Engineer: The target is the CRISPR-associated exonuclease Cas4 from Thermoproteaceae, or possibly one domain of it: MDYIPIILVKEYAYCPRQAYLKALTMWEPPTESMRYAKDKASTEKLQEILRSSGFDGELITEVPVKSRKLGIVGRVDAVLIKGGHAFIIESKISTVSRRGLFTRYNHVLIQAVAYALAVEETMKVTVDGVIIVNPEQGRAIIIKVTPNLRTQVVKLIMELRRHLEEQRMPTKTTNKAKCKACYYSKNCPD

The starting design is an 88-residue minibinder: MSAEEYYERFLKALEYFAREYGDEDYLKSFFEFQRRFLKKFFKKYKNSPEARKYFQSLFLRFLQLFSIADKNKKSPSEEEKKKYFSIP

Backbone model:
Amino acid sequence: MDYIPIILVKEYAYCPRQAYLKALTMWEPPTESMRYAKDKASTEKLQEILRSSGFDGELITEVPVKSRKLGIVGRVDAVLIKGGHAFIIESKISTVSRRGLFTRYNHVLIQAVAYALAVEETMKVTVDGVIIVNPEQGRAIIIKVTPNLRTQVVKLIMELRRHLEEQRMPTKTTNKAKCKACYYSKNCPD
Amino acid sequence: MSAEEYYERFLKALEYFAREYGDEDYLKSFFEFQRRFLKKFFKKYKNSPEARKYFQSLFLRFLQLFSIADKNKKSPSEEEKKKYFSIP
Repeated sequence: MDYIPIILVKEYAYCPRQAYLKALTMWEPPTESMRYAKDKASTEKLQEILRSSGFDGELITEVPVKSRKLGIVGRVDAVLIKGGHAFIIESKISTVSRRGLFTRYNHVLIQAVAYALAVEETMKVTVDGVIIVNPEQGRAIIIKVTPNLRTQVVKLIMELRRHLEEQRMPTKTTNKAKCKACYYSKNCPD
Repeated sequence: MSAEEYYERFLKALEYFAREYGDEDYLKSFFEFQRRFLKKFFKKYKNSPEARKYFQSLFLRFLQLFSIADKNKKSPSEEEKKKYFSIP
């Protein structure tokens, strides 16, 4: 079975075509995750923010995960585990709101839920939620991993897989601002 | 340079990095995914003039990044990756 890197699920949620174009040139998506884990001071700050937000447990960083069921593979930056339950921890330096995670930053939420599905299979835990942390602001936003979010992410994974296996370039986002900022704009056909 | 020549240089660069960082199971899975995907893409589109431009343009950016990393004997920096393959 071909395992799709979870970073491409995030890309697909941002722009379906951008995921396809990244798959052609993609080289080191795991390097960004490994950089976070290299900074012990950042890890300690993350755990401090989580505790001050009411979340304790064992923080495990740089966790490799696979889902044979979904055919996805990734490395999650951090997982907070307590008693068979877990939260996916994602760090973002940009200012993010709860509303933003369902609109402008939905791709961040989608990636975290994809990690949740893979963590549950890999680690035999129940992932209750996703916690998006802004280390600079010391803020944490908690999103429950609902059945609706799970269904949405499974659907996105299936759509992405179909495009990759069929070698069929997806349509691009209708959001023109994303296209103006897109690194692949010179290679993106109309 | 032909689309096949760019493809072969790109595969060579991917195999170099797989050996350099190669004991991490996640990285192996990732490189295997990309190698298989590129093989399918090349097989389907190698005779398309549009795909040749595509292939050449995208892979030149990767080869530039690979050349920088090879010269330094380590992973490219975040700034280098943003220069060639940034996303929001």

How does it sit?

Analyst: Mainly through its second and third helices. Helix 2 lays aromatic side chains against target residues including P5, A23, L24 and L164, and forms salt bridges with target D2. Helix 3 reaches target T25, Y183 and N187, while several hydrophobic residues gather around target W27. All structures and binding effects here are computed rather than measured.

Engineer: Binder Y26 rests on target P30, V73, G74 and R75, and binder F37 on target Y20, A23, L24, L164 and Q167. Is Y26R with F37Y a gain, a loss or neutral for binding?

Analyst: A large predicted loss. The variant has no reliable pose, so contacts cannot show whether the new charge or the added hydroxyl is responsible. The starting design remains the incumbent.

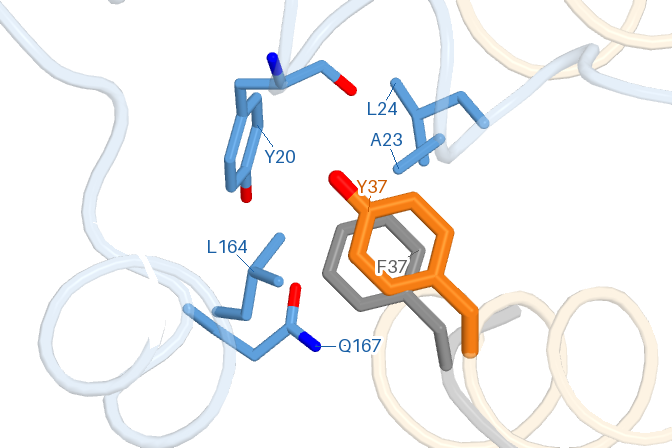
F37Y, with the old side chain gray, the new one orange, and target Y20, A23, L24, L164 and Q167 blue. Throughout, dashed lines are the polar contacts of just the one model drawn; only those that persist from model to model count as bonds in the text.

Engineer: Suppose F37Q replaces that same ring, together with S86N, at a loop serine that grazes target Y183. What happens to binding?

Analyst: It is predicted to improve, and both substitutions carry forward. The pose shifts, with binder Q37 touching target L164 and hydrogen bonding to Q167, while binder N86 makes no lasting contact. Glutamine may suit this partly polar patch, but neither substitution is tested alone.

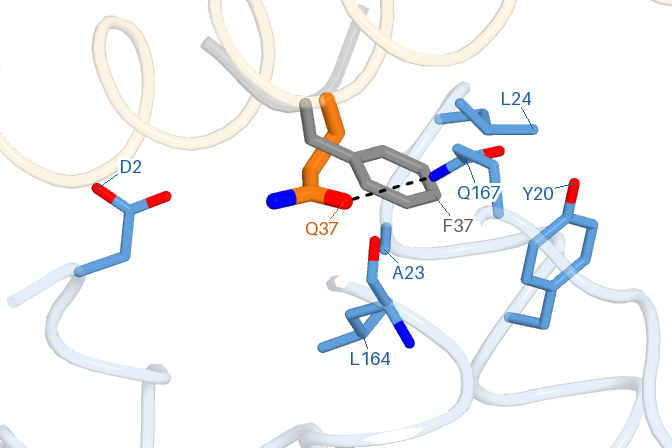
F37Q among target D2, Y20, A23, L24, L164 and Q167.

Engineer: What if we go with I68E, at a binder loop position with no stable target contact?

Analyst: Predicted binding is roughly unchanged, and the incumbent stays. The glutamate finds no partner either, which probably explains why a charge is tolerated.

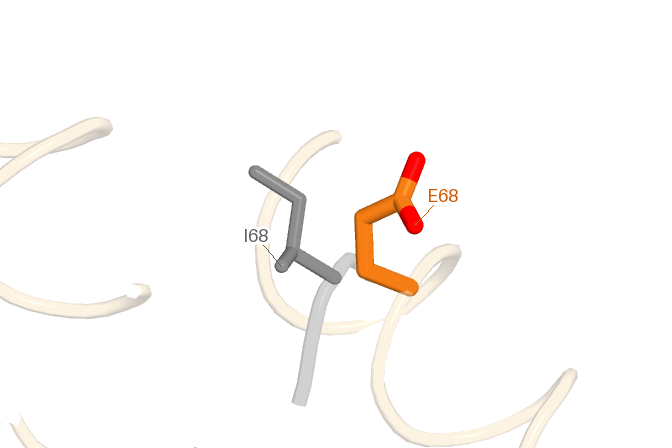
I68E, with no target residue close enough to draw.

Engineer: Binder E24 forms a salt bridge with target R75, and binder Q37 meets target L164 and Q167. Would E24D with Q37N bind better or worse than the incumbent?

Analyst: Far worse, by prediction, with no dependable pose. Each substitution keeps its functional group but shortens the side chain by one carbon, so reach may matter at one or both positions.

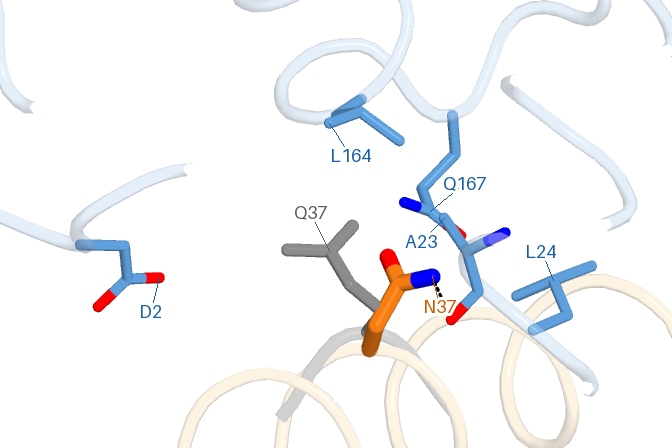
Q37N beside target D2, A23, L24, L164 and Q167.

Engineer: Binder F33 nestles among target I4, P5, L8, A23 and L164, and binder F66 touches target W27. Does F33L with F66Y weaken or strengthen the association?

Analyst: It greatly weakens the predicted association and leaves the pose uncertain. Leucine may underfill the hydrophobic patch, or the tyrosine hydroxyl may fit poorly; the pair cannot separate these explanations.

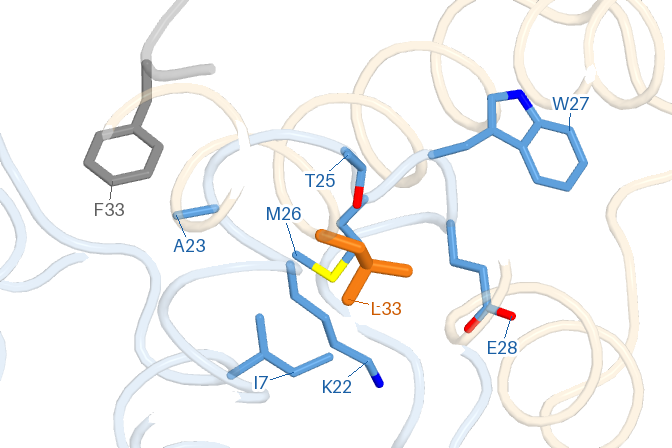
F33L with target I7, K22, A23, T25, M26, W27 and E28.

Engineer: Binder L65, on helix 3, has no persistent target contact in the incumbent. Is it true that L65N leaves binding unaffected?

Analyst: No, predicted binding rises, and L65N is kept. The asparagine hydrogen bonds to target Y183 and the backbone of target T25. The pose shifts, bringing binder Y21 and F30 onto target W27. The amide probably helps by linking two parts of the target through bonds a leucine side chain cannot make.

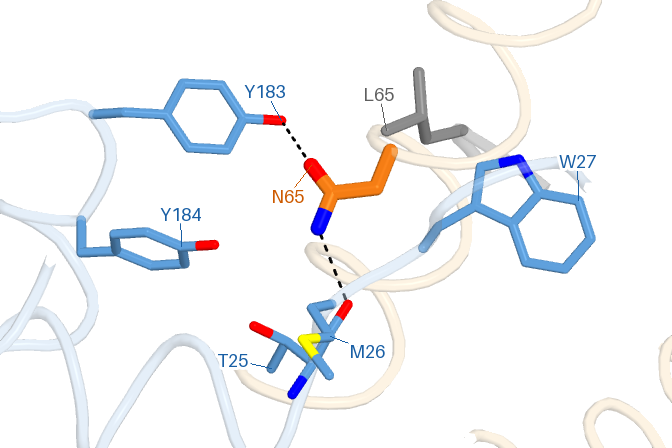
L65N near target T25, M26, W27, Y183 and Y184.

Engineer: Binder F41, on helix 2, lies against target L24 and Q167. How would you label F41M: gain, loss or neutral?

Analyst: A predicted loss, so the incumbent holds. Methionine touches the same residues, but binder Q37 loses its hydrogen bond to target Q167. A rigid ring may support this region better than a flexible chain.

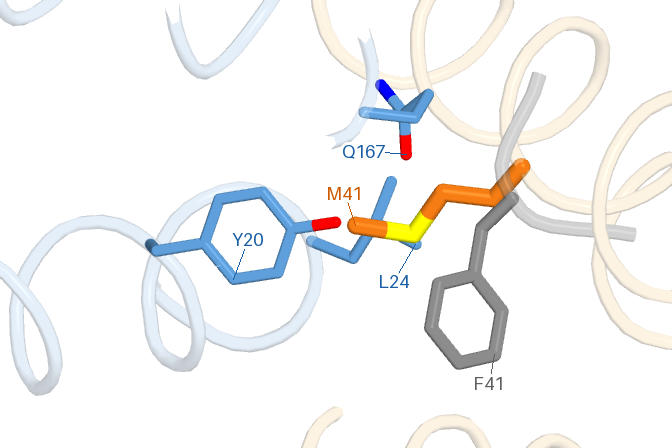
F41M beside target Y20, L24 and Q167.

Engineer: Binder Q37 hydrogen bonds to target Q167, and binder Y45 to that residue's backbone. Suppose we introduce Q37F and Y45I?

Analyst: Binding is expected to weaken sharply. The restored phenylalanine regains its original contacts, but the isoleucine does not engage the target, and the shifted pose takes binder Y21 off target W27. Losing the two polar side chains plausibly hurts, though their shares are unknown.

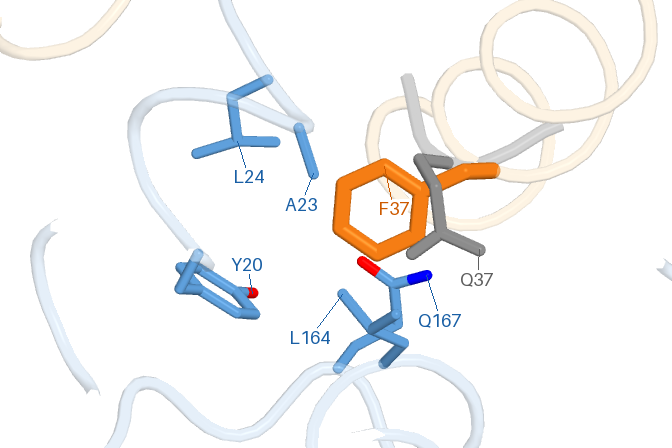
Q37F among target Y20, A23, L24, L164 and Q167.

Engineer: Binder R61 touches target T25 and Y184 and hydrogen bonds to target N187 and the Y183 backbone. Binder A69 touches target W27 and P29. What happens with R61M and A69G?

Analyst: Modelled binding improves, making this the incumbent. Binder M61 settles against target L21, T25, Y184 and N187, while the glycine has no regular contact. Methionine may suit this partly hydrophobic surface better than a charged arginine, although A69G could also contribute.

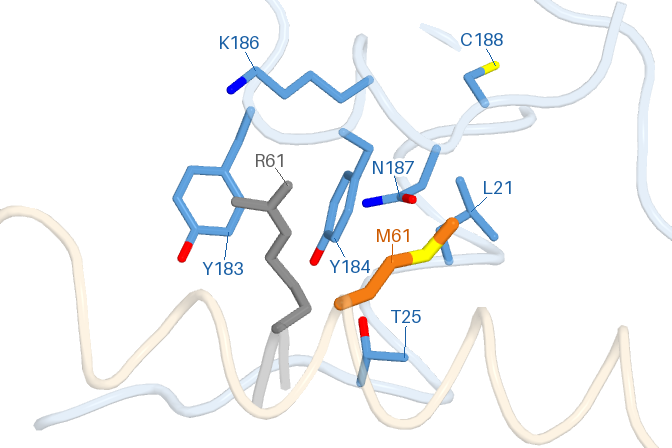
R61M with target L21, T25, Y183, Y184, K186, N187 and C188.

Engineer: Binder F41 still leans on target L24 and Q167. Would F41Y bind better or worse than the incumbent?

Analyst: Neither; the prediction is about the same, and the incumbent stays. Tyrosine keeps both contacts, suggesting that the ring matters and the hydroxyl is simply tolerated.

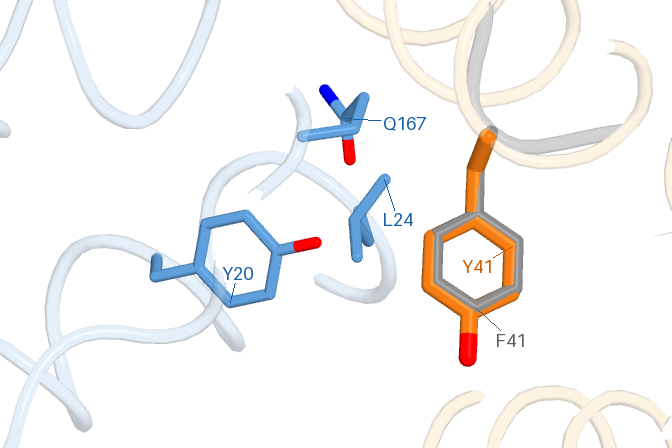
F41Y beside target Y20, L24 and Q167.

Engineer: Binder R36 and K40, on helix 2, both form salt bridges with target D2, and the lysine also touches target Q167. Does R36G with K40E strengthen or weaken binding?

Analyst: It weakens computed binding. The glutamate still touches target Q167, but both salt bridges vanish, as does a hydrogen bond from binder Q37 to target D2. Lost charge pairing is the likely cause, and glycine may also loosen the helix.

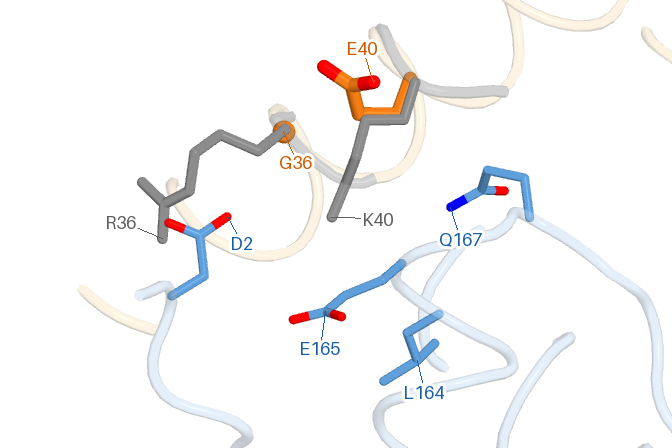
R36G and K40E near target D2, L164, E165 and Q167.

Engineer: Binder F30 contacts target P5 and M26, and binder F41 contacts target L24 and Q167. Would F30L with F41Y leave binding unaffected?

Analyst: No, it is predicted to rise, and both carry forward. The leucine touches only target P5, and the tyrosine keeps the old ring's partners. Binder K40 gains a hydrogen bond to the target L164 backbone, and binder Y45 now also rests against target Q167. Since F41Y alone is neutral, F30L probably drives the gain, perhaps because a smaller side chain lets helix 2 seat better.

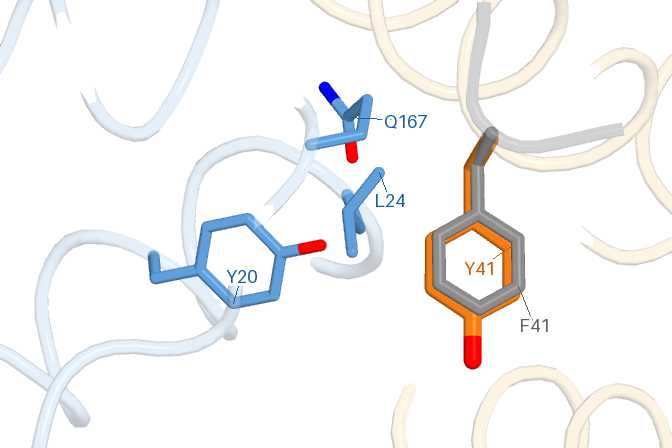
F41Y with target Y20, L24 and Q167.

Engineer: Binder E24 pairs with target R75, while binder Q64 lies against target Y183 and hydrogen bonds with it. Is E24L with Q64E a gain, a loss or neutral?

Analyst: A large computed loss. Neither new residue holds a target contact, and the pose moves, pulling binder F17 and Y21 off target W27. Either lost polar interaction may have been helping to orient the binder.

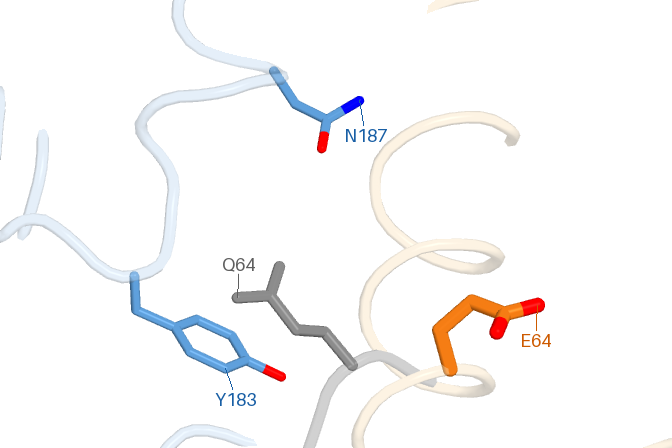
Q64E near target Y183 and N187.

Engineer: Binder F62, on helix 3, sits against target T25 and W27. Suppose we introduce F62I?

Analyst: Predicted binding falls steeply. Isoleucine touches target T25 and M26 but misses W27, and binder F17, Y21 and F31 lose that tryptophan too. The phenylalanine appears to hold an aromatic cluster together in a way the shorter, branched side chain cannot.

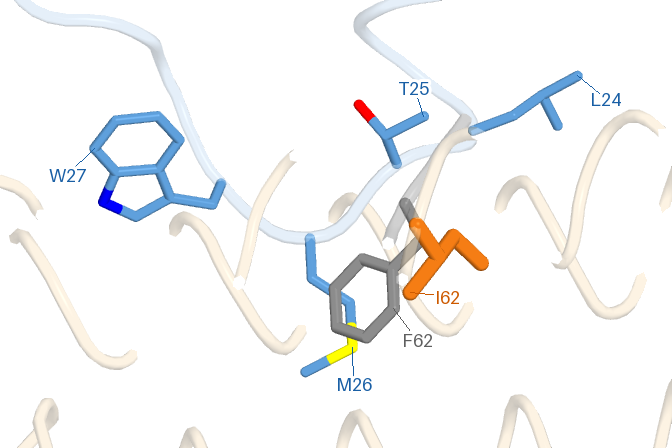
F62I beside target L24, T25, M26 and W27.

Engineer: Binder D70 lies in a loop, with no sustained target contact. What happens if we go with D70V?

Analyst: Binding gets weaker in the prediction, so the aspartate stays. Valine does not engage the target either, and the contacts do not explain the result.

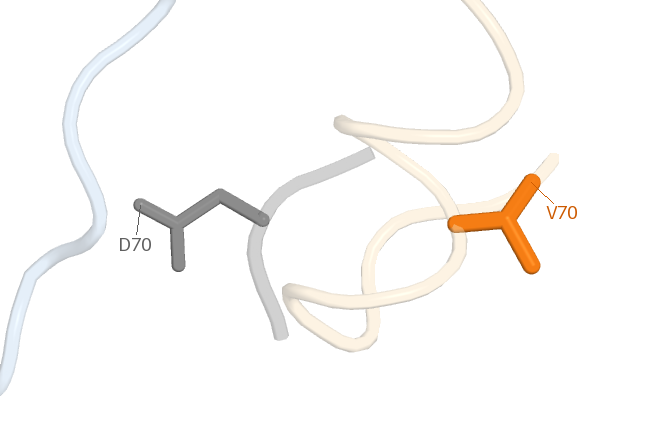
D70V, with no target residue near enough to show.

Engineer: Binder E24 pairs with target R75. Binder K40 pairs with target D2, bonds to the target L164 backbone and touches Q167. Would E24Y with K40H bind better or worse than the incumbent?

Analyst: Much worse, as modelled, and no trustworthy pose emerges. Tyrosine is uncharged and histidine mostly so, which plausibly costs both salt bridges, though neither substitution can be blamed alone.

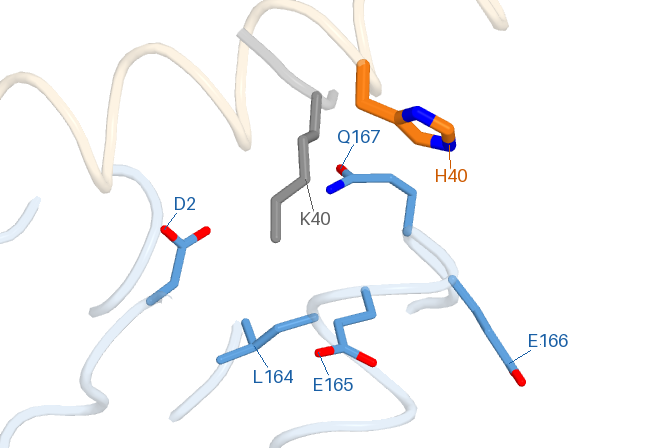
K40H with target D2, L164, E165, E166 and Q167.

Engineer: Binder F17, on helix 1, touches target W27, and binder Q37 now hydrogen bonds to target D2. Does F17S with Q37K weaken or strengthen the association?

Analyst: It is predicted to weaken it greatly, with the pose unresolved. Serine may leave the tryptophan poorly covered, or lysine may fit badly beside the positive binder residues R36 and K40.

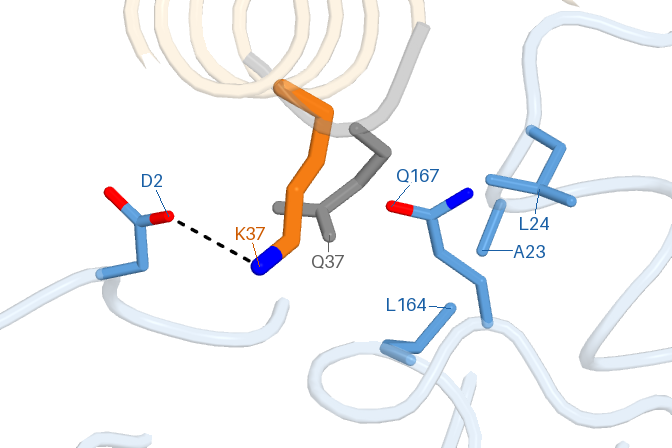
Q37K near target D2, A23, L24, L164 and Q167.

Engineer: Which design is best overall?

Analyst: The incumbent carrying F30L, F37Q, F41Y, R61M, L65N, A69G and S86N. It is predicted to bind far better than the start, with a confidently modelled interface.

Its sequence is: MSAEEYYERFLKALEYFAREYGDEDYLKSLFEFQRRQLKKYFKKYKNSPEARKYFQSLFLMFLQNFSIGDKNKKSPSEEEKKKYFNIP

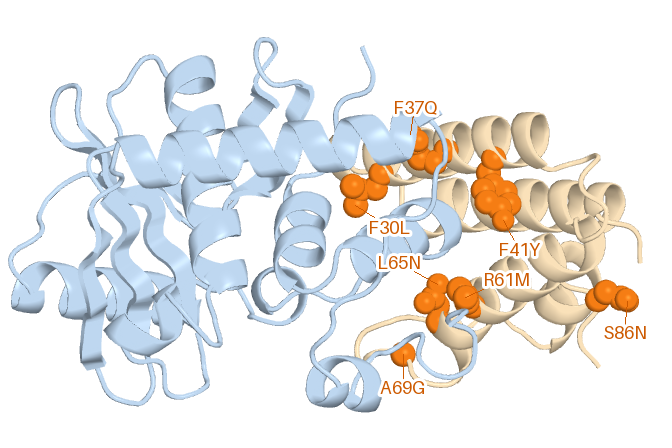
The final complex, with the target pale blue, the binder pale orange and side chains that differ from the start as orange spheres.

Engineer: What does this target want from a binder?

Analyst: The predictions favor hydrophobic packing bordered by well-placed polar groups. Binder F17, Y21, F31 and F62 surround target W27, with the clearest evidence for a ring at 62. On helix 2, they favor the smaller leucine at 30 and an aromatic ring at 41, while binder F33 covers the patch around target P5 and L8. On helix 3, they favor asparagine at 65, linking target T25 and Y183.

Paired substitutions give less certain support for that phenylalanine at 33, methionine at 61 and glutamines at 37 and 64. The same goes for the charge pairs: glutamate at 24 facing target R75, and positive side chains at 36 and 40 facing target D2.

The predictions argue against stripping rings from around target W27, putting methionine at 41, or removing or reversing those charges. They also advise care with shortening polar side chains, and with assuming that a loop residue such as binder D70 is free to change because it lacks a target contact.